The target is a DUF427 domain-containing protein from Ralstonia.

Target sequence: MPDTELASPIAVEINPRRVTVTFNGHTIADTRAARTLRERSLPPVLYIPRDDVRMNLLERTQHHTRCPYKGQASYYTIVAGDERATNAVWTYEHPIPAAEQVAGMLAFYPNIVTIAEE

Starting binder: GLEEFLRGLNLEYADEAAEIIRKEIDYFKEQLEEYPSSQYQMIKEAVVDFLVEILPDHFNSEEQLEQFREFLEREFQRIIREFEARQ

A model of the two together, with the target as the first chain:
């Protein structure tokens, strides 16, 4: 008998390393309080607390997506100088409980920004 | 499509199976938003393997399971093509 409420595929761990995010030479985020979200066998995703992100370089957009295990994601465009990266940042502001540990934190699209862990 | 494929199955829990499959299709679509295109095949394999693992009780034979796997492969490749065309 299948269970319609499957076990959560999500594990979240504190990442103590320094994480920096840069976009075209602009530092967008710098943190030692990132969290690493792992789902099944997929590559991990770093989530960064808003306090460590230069939010003045981000513009909220009307783009939304929905993950059945994490909830609704809202998006930001990076605007740094005269460079823009449309919808390059996402966040789960009110996630489903399985993803509560990354609520309100920001994740960056890795093909658009440079993410370094030290 | 999915509804037609499922009608060909003799399932004890057909509605629950359909819901699980639809949820995983939605999950797959969301993962395309979070990962670079170089990882789309890995994501597809992870989702297909998950579905094949959790739904064996819904299939009457190994042939049905193989047909299911082939159907998912075609559907997920179509979803990838449509997503990339939209970009």
């Amino acid at each position: 008998m299948p269970d319609t409420e499957l076990a959560s595929p999500i594990a979240v761990e504190i990442n103590p390393r320094r994480v920096t995010v840069t976009f075209n030479g602009h530092t967008i985020a710098d943190t030692r309080a990132a969290r690493t979200l792992r789902e099944r066998s997929l590559p991990p995703v770093l989530y960064i607390p808003r306090d460590d992100v230069r939010m003045n370089l981000l513009e909220r957009t009307q783009h939304h997506t929905r993950c059945p295990y994490k909830g609704q994601a809202s998006y930001y465009t990076i605007v740094a100088g005269d460079e823009r990266a449309t919808n390059a940042v996402w966040t789960y502001e009110h996630p489903i409980p399985a993803a509560e540990q990354v609520a309100g934190m920001l994740a960056f699209y890795p093909n658009i920004v440079t993410i370094a862990e030290e | 499509g999915l509804e037609e494929f499922l009608r060909g199955l003799n399932l004890e829990y057909a509605d629950e199976a359909a819901e699980i499959i639809r949820k995983e299709i939605d999950y797959f679509k969301e993962q395309l938003e979070e990962y670079p295109s170089s990882q789309y095949q890995m994501i597809k394999e992870a989702v297909v393997d998950f579905l094949v693992e959790i739904l064996p009780d819904h299939f009457n034979s190994e042939e049905q399971l193989e047909q299911f796997r082939e159907f998912l492969e075609r559907e997920f490749q179509r979803i990838i093509r449509e997503f990339e065309a939209r970009q």

All structures and outcomes here are computed predictions, and none has been tested experimentally.

The first step is Y27K, in the binder's second helix. The tyrosine hydrogen-bonds to target E39 and lies against R40, C67, P68 and Y69. Our model suggests that Y27K severely hinders recognition of the target, and the starting design remains our template, the sequence we build on. The variant cannot be placed on the target with confidence. Lysine could in principle pair with E39, but a thin, flexible chain is probably a poor substitute for a ring that spans this patch.

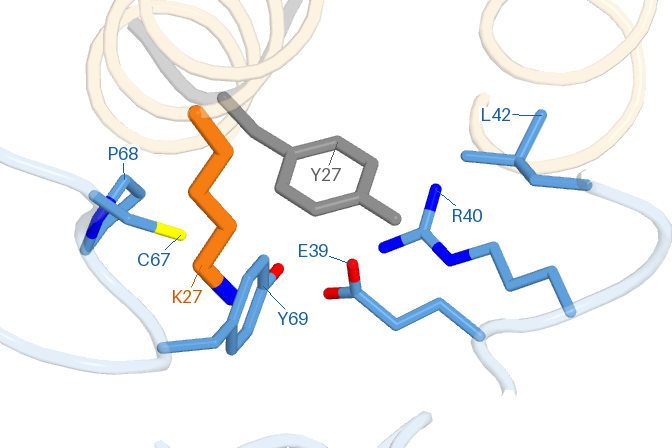
Y27K is laid onto the earlier design's pose near target E39, R40, P68 and Y69, with the old side chain gray, the new one orange and target residues blue. Dashes in these pictures mark polar contacts in a single prediction; the text counts only contacts that most of the models share.

M42E/H58L changes the third helix, where binder M42 rests on target P43 and binder H58 on target P2. Once the pair is introduced, the binder is predicted to become much weaker. No reliable complex emerges. Putting a carboxylate against a nonpolar proline ring may be costly, though the two mutations cannot be judged separately.

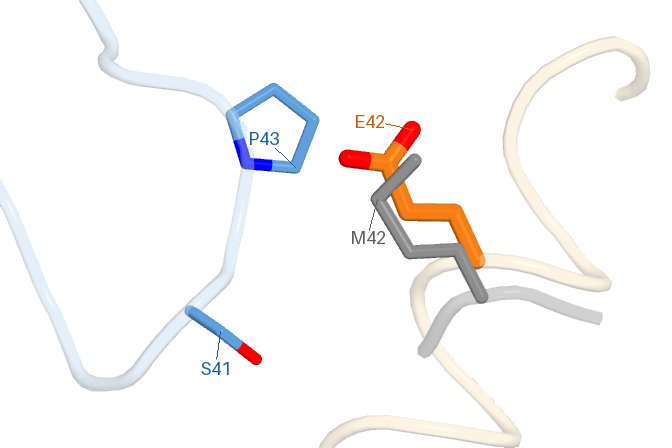
M42E is shown beside target S41 and P43.

Y35F removes the hydroxyl from a binder loop tyrosine. Y35 touches target L42, P43 and V45, hydrogen-bonds to the P43 backbone, and uses its own backbone to bond to target Y109. The mutation is computed to be unfavorable for binding. Phenylalanine keeps P43 and V45 but loses L42 and both hydrogen bonds, and some contacts shift elsewhere. The hydroxyl likely anchors the ring and helps position the loop.

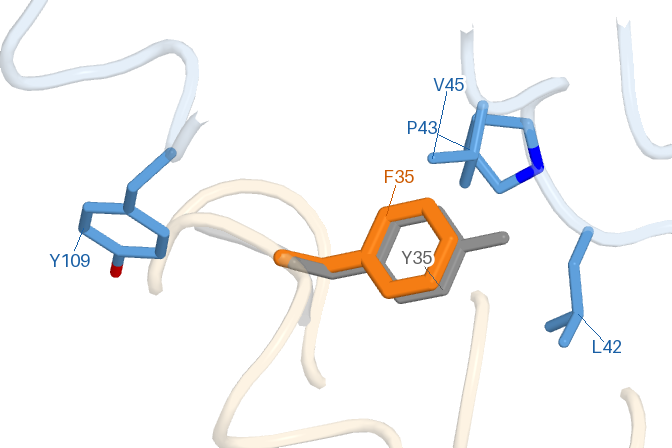
Y35F is shown with target L42, P43, V45 and Y109.

E34H replaces a glutamate at the end of the second helix. E34 forms a salt bridge with target K70 and hydrogen bonds with W90 and Y92, while sitting near the like charge of target E39. Our model suggests that E34H greatly enhances recognition, and this variant becomes the template. The histidine hydrogen-bonds to target Y75 and lies against both Y75 and W90. Relief of charge repulsion and a ring suited to these aromatic neighbors plausibly outweigh the polar contacts given up.

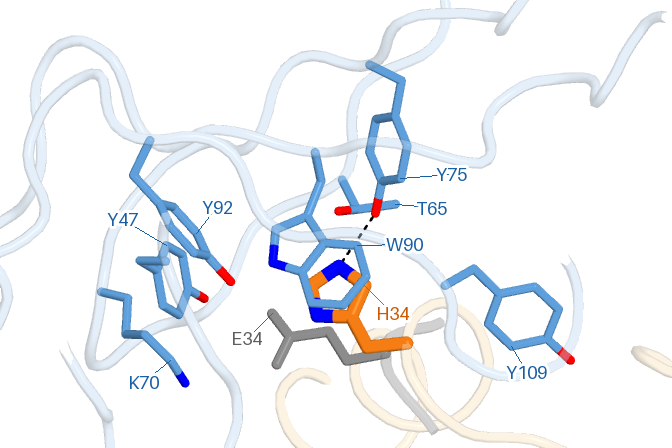
E34H is shown among target K70, Y75, W90 and Y92.

E30D/F76L alters binder E30, which hydrogen-bonds to target T65 and Y92 and touches C67, along with a fourth-helix phenylalanine that has no persistent target contact. With both in place, the binder is expected to be weaker than the template. D30 retains T65 and C67 but no longer reaches Y92, and binder E33 loses a hydrogen bond to target H63. The shorter side chain may be responsible, although F76L could also affect the binder's own packing.

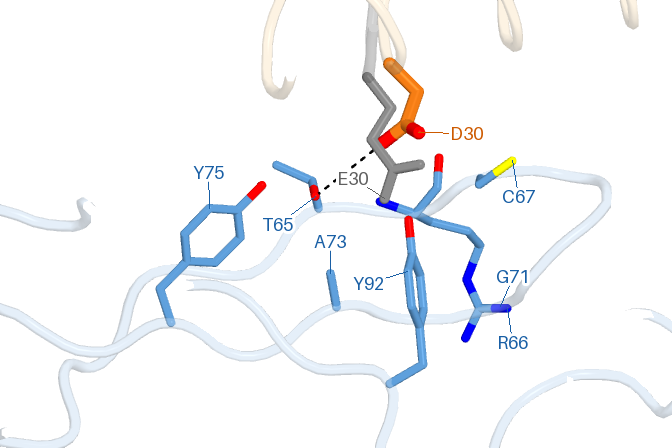
E30D is shown near target T65, C67 and Y92.

E30M/V47D changes the same glutamate together with binder V47, which only grazes target R40. The combination is predicted to be strongly unfavorable. M30 lies along target T65, R66 and C67 without the glutamate's hydrogen bonds, while D47 gains a salt bridge to R40. That bridge apparently cannot pay for the lost bonds, or for introducing a charge where the third helix had a hydrophobic residue.

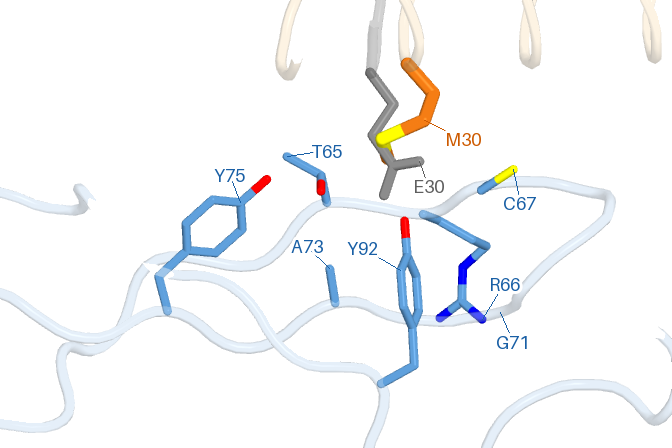
E30M is shown with target T65, R66, C67 and Y92.

K23R exchanges one basic residue for another where the binder leans on target P68 and Y69. Our model suggests that it leaves recognition about the same, so the template keeps its lysine. Arginine touches the same residues. The contact probably relies on the aliphatic stem that both side chains share.

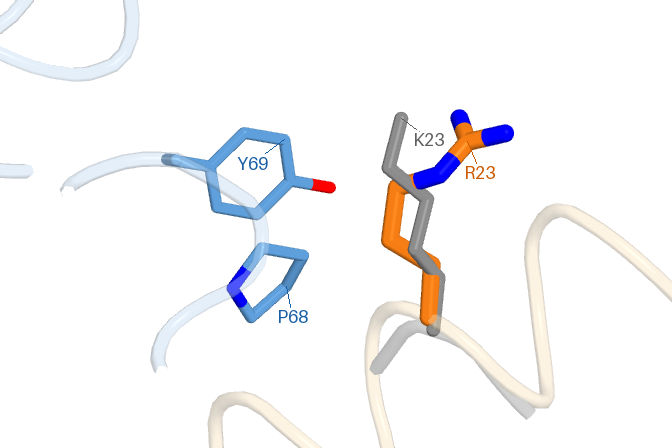
K23R is shown beside target P68 and Y69.

Y27M/E30I/I43M replaces the binder tyrosine bonded to target E39, the glutamate bonded to target T65 and Y92, and an isoleucine resting on target L42. Once these are introduced, predicted binding becomes far weaker. The model finds no dependable binding arrangement. Neither M27 nor I30 can reproduce the old side-chain hydrogen bonds, and the result agrees with Y27K, but it does not single out one mutation.

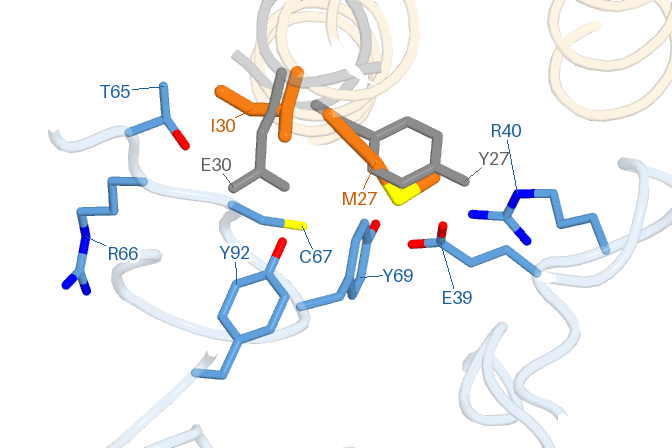
Y27M and E30I are shown with target E39, R40, T65, Y69 and Y92.

The next step is E30D/Q31L/H58F. In the template, E30 bonds to target T65 and Y92, Q31 touches target L42, and H58 now has no stable partner on the target. The set is computed to be favorable for binding, and all three mutations are carried forward. L31 contacts target E39 and L42, F58 settles on P2 and T4, and D30 sits against R66 and C67 without the old hydrogen bonds. Binder Y13 and I20 also gain packing against the target's N-terminal segment. Since E30D was earlier part of a losing pair, the added hydrophobic contact is the likelier source of the gain, though no mutation is isolated.

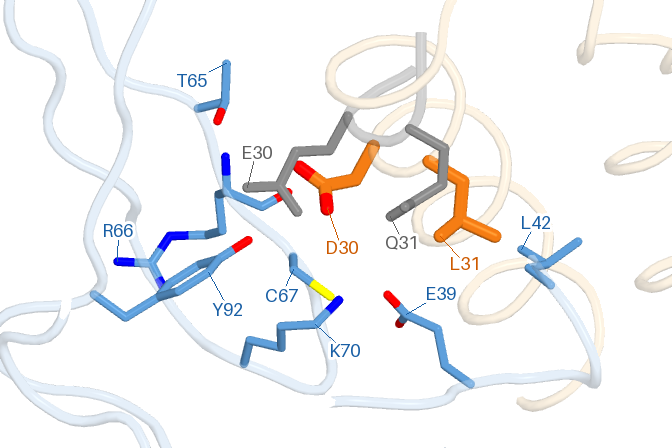
E30D and Q31L are shown with target E39, L42, R66 and C67.

Y13L/E16R/Y35V involves two separate patches. Binder Y13 hydrogen-bonds to the backbone of target M1 and touches M1 and P2, binder E16 also touches M1, and binder Y35 holds target L42 and P43. Our model suggests that these mutations sharply hinder recognition. The complex is too uncertain for new contacts to be read. Both tyrosines lose their rings and hydroxyls, and Y35F makes position 35 a reasonable suspect for part of the cost.

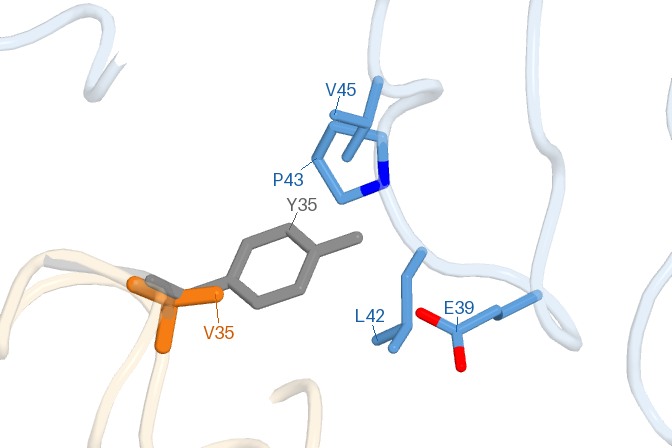
Y35V is shown near target E39, L42, P43 and V45.

L31V shortens the binder leucine that contacts target E39 and L42. With this single mutation, the design is expected to become a much weaker binder. Valine still touches L42 but loses E39, and contacts also disappear between binder Y27 and target P9 and between binder M42 and target L42. Small gains at binder D30 and H34 do not compensate. The shorter reach may loosen this cluster, and a beta-branched residue is also less suited to a helix.

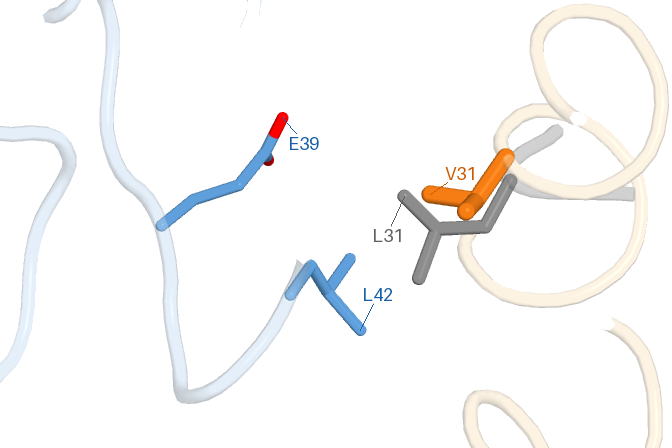
L31V is shown beside target E39 and L42.

In E24L/E33R/F58Y, the outgoing E24 forms a salt bridge with target R40 and a hydrogen bond with Y69. Binder E33 touches target T65 and bonds through its backbone to Y109, while binder F58 covers target P2 and T4. The combination is predicted to be highly unfavorable. R33 and Y58 preserve their predecessors' contacts, whereas L24 merely rests on Y69. Losing the polar interactions of E24 seems the likeliest cause, even though binder E53 takes up a salt bridge with R40.

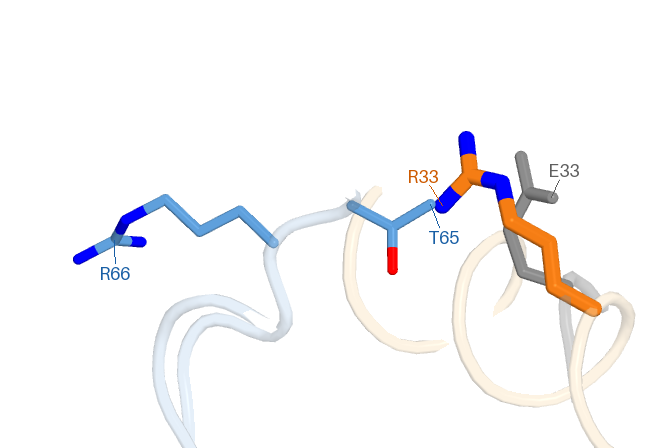
E33R is shown with target T65 and R66.

E24R, on its own, reverses the charge of that same partner of target R40 and Y69. Our model suggests that it greatly hinders recognition. The arginine still hydrogen-bonds to Y69 and reaches target L6, but the salt bridge is gone, and binder Y27 loses R40, as it did in the previous step. An acid here probably both offsets the charge of R40 and holds it where the tyrosine can pack.

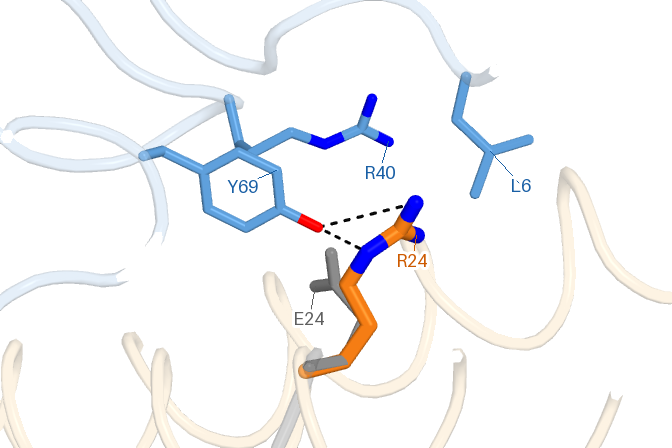
E24R is shown among target L6, R40 and Y69.

F50V trims a third-helix ring that lies against target L6 and R40. Once it is introduced, the binder is predicted to be neither appreciably tighter nor weaker, and the template retains F50. Valine keeps R40, while both it and binder I20 lose touch with L6. Those contacts with L6 therefore seem to contribute little.

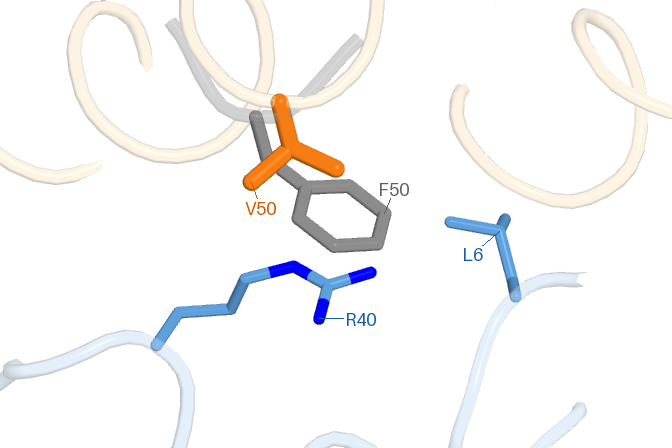
F50V is shown beside target L6 and R40.

H34M/A46L/F58I changes the histidine that engages target Y75 and W90, an alanine just within reach of target R40 and L42, and the phenylalanine on target P2 and T4. Together they are computed to be very unfavorable for binding. M34 keeps W90 but loses the Y75 hydrogen bond, and I58 keeps only P2. L46 spreads over target R40, S41 and L42. The losses at 34 and 58 may outweigh that extra contact, or the leucine may itself crowd the site.

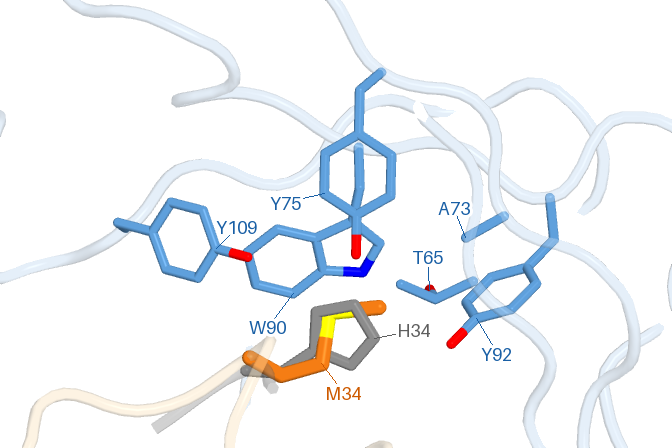
H34M is shown among target Y75, W90, Y92 and Y109.

A46V/I54N again replaces the alanine that skims target R40 and L42, this time along with binder I54, which rests on target L6. Our model suggests that the pair enhances recognition, and it becomes the template. V46 now packs against R40 and L42, while N54 only brushes L6. Valine plausibly fills space that alanine left open, and giving up contact with L6 appears affordable, as with F50V. A contribution from the asparagine cannot be excluded.

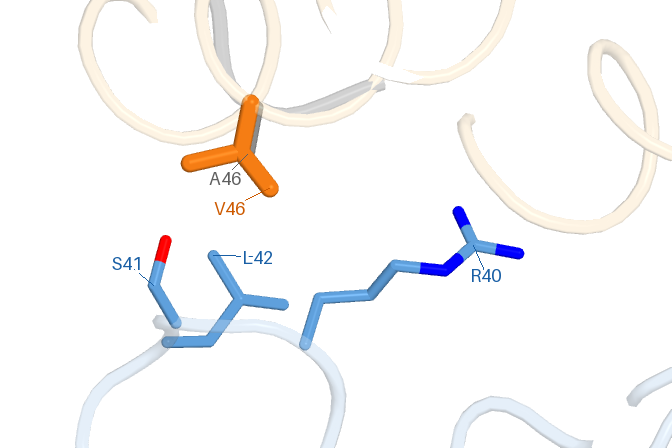
A46V is shown with target R40, S41 and L42.

K23Y/M42F puts aromatic rings where binder K23 touches target P68 and Y69 and binder M42 touches target L42 and P43. With these mutations, the binder is expected to become weaker. Both rings retain the old contacts, Y23 adds a hydrogen bond to the P68 backbone, and F42 adds target S41. Binder E24 and D26 do lose packing against target Y69 and P68, respectively, which may reflect crowding, but the contacts do not clearly explain the result.

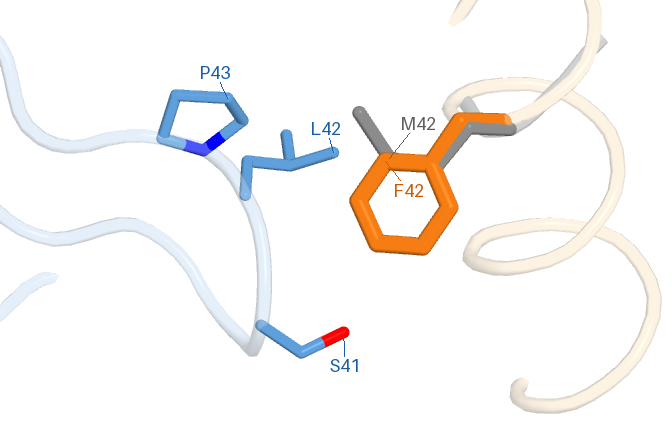
M42F is shown beside target S41, L42 and P43.

L31Y/Y35L/M42P changes three binder residues gathered around target L42. Y35 and M42 also touch target P43, with the tyrosine bonded to its backbone. The set is predicted to be strongly unfavorable. Y31 stays on L42, but L35 scarcely reaches it, the new proline has no lasting target contact, and binder V46 loses R40 and L42. The patch seems to come apart, perhaps through both the loss of Y35 and a proline disturbing the third helix.

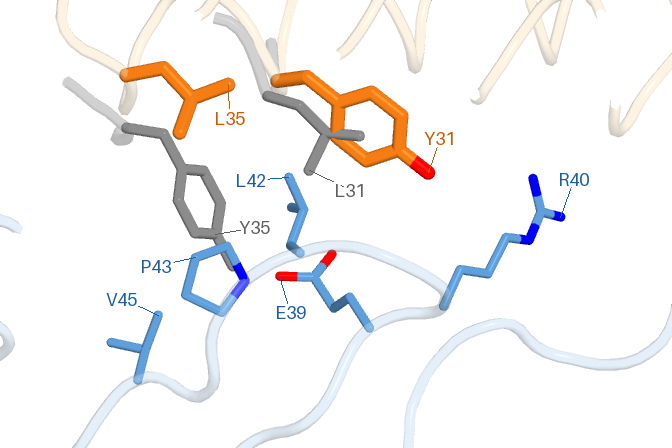
Y35L and L31Y are shown with target E39, L42, P43 and V45.

The best design overall carries E30D/Q31L/E34H/A46V/I54N/H58F. It is predicted to bind far better than the start, and its interface is modelled with confidence.

Final binder: GLEEFLRGLNLEYADEAAEIIRKEIDYFKDLLEHYPSSQYQMIKEVVVDFLVENLPDFFNSEEQLEQFREFLEREFQRIIREFEARQ

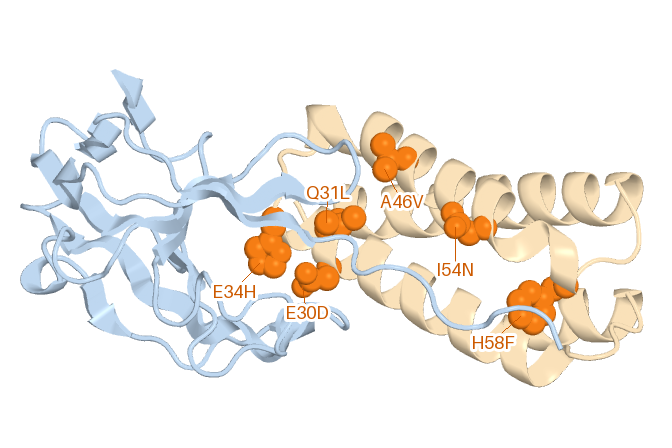
The final complex is shown with the target pale blue, the binder pale orange and the side chains that differ from the start as orange spheres.

Against this target, the predictions favor an interface carried by the binder's second helix and the loop after it. They favor glutamate at 24 to pair with target R40, tyrosine at 27 to bond to target E39 and cover C67 through Y69, and tyrosine at 35 to reach the backbone of target P43. At binder position 34, histidine against target Y75 and W90 is much preferred to an acid near E39. Around target L42, the favored binder residues are moderately sized and hydrophobic: leucine at 31 and, on the evidence of combined mutations only, methionine at 42 and valine at 46. Phenylalanine at 58, facing the target's N-terminus, has similarly indirect support.

The predictions leave room for arginine at binder position 23 and valine at 50. They argue against reversing the charge at 24, replacing the tyrosine at 27 or 35, or shortening 31 to valine. They also give little reason to add bulk or a new salt bridge at the expense of existing contacts.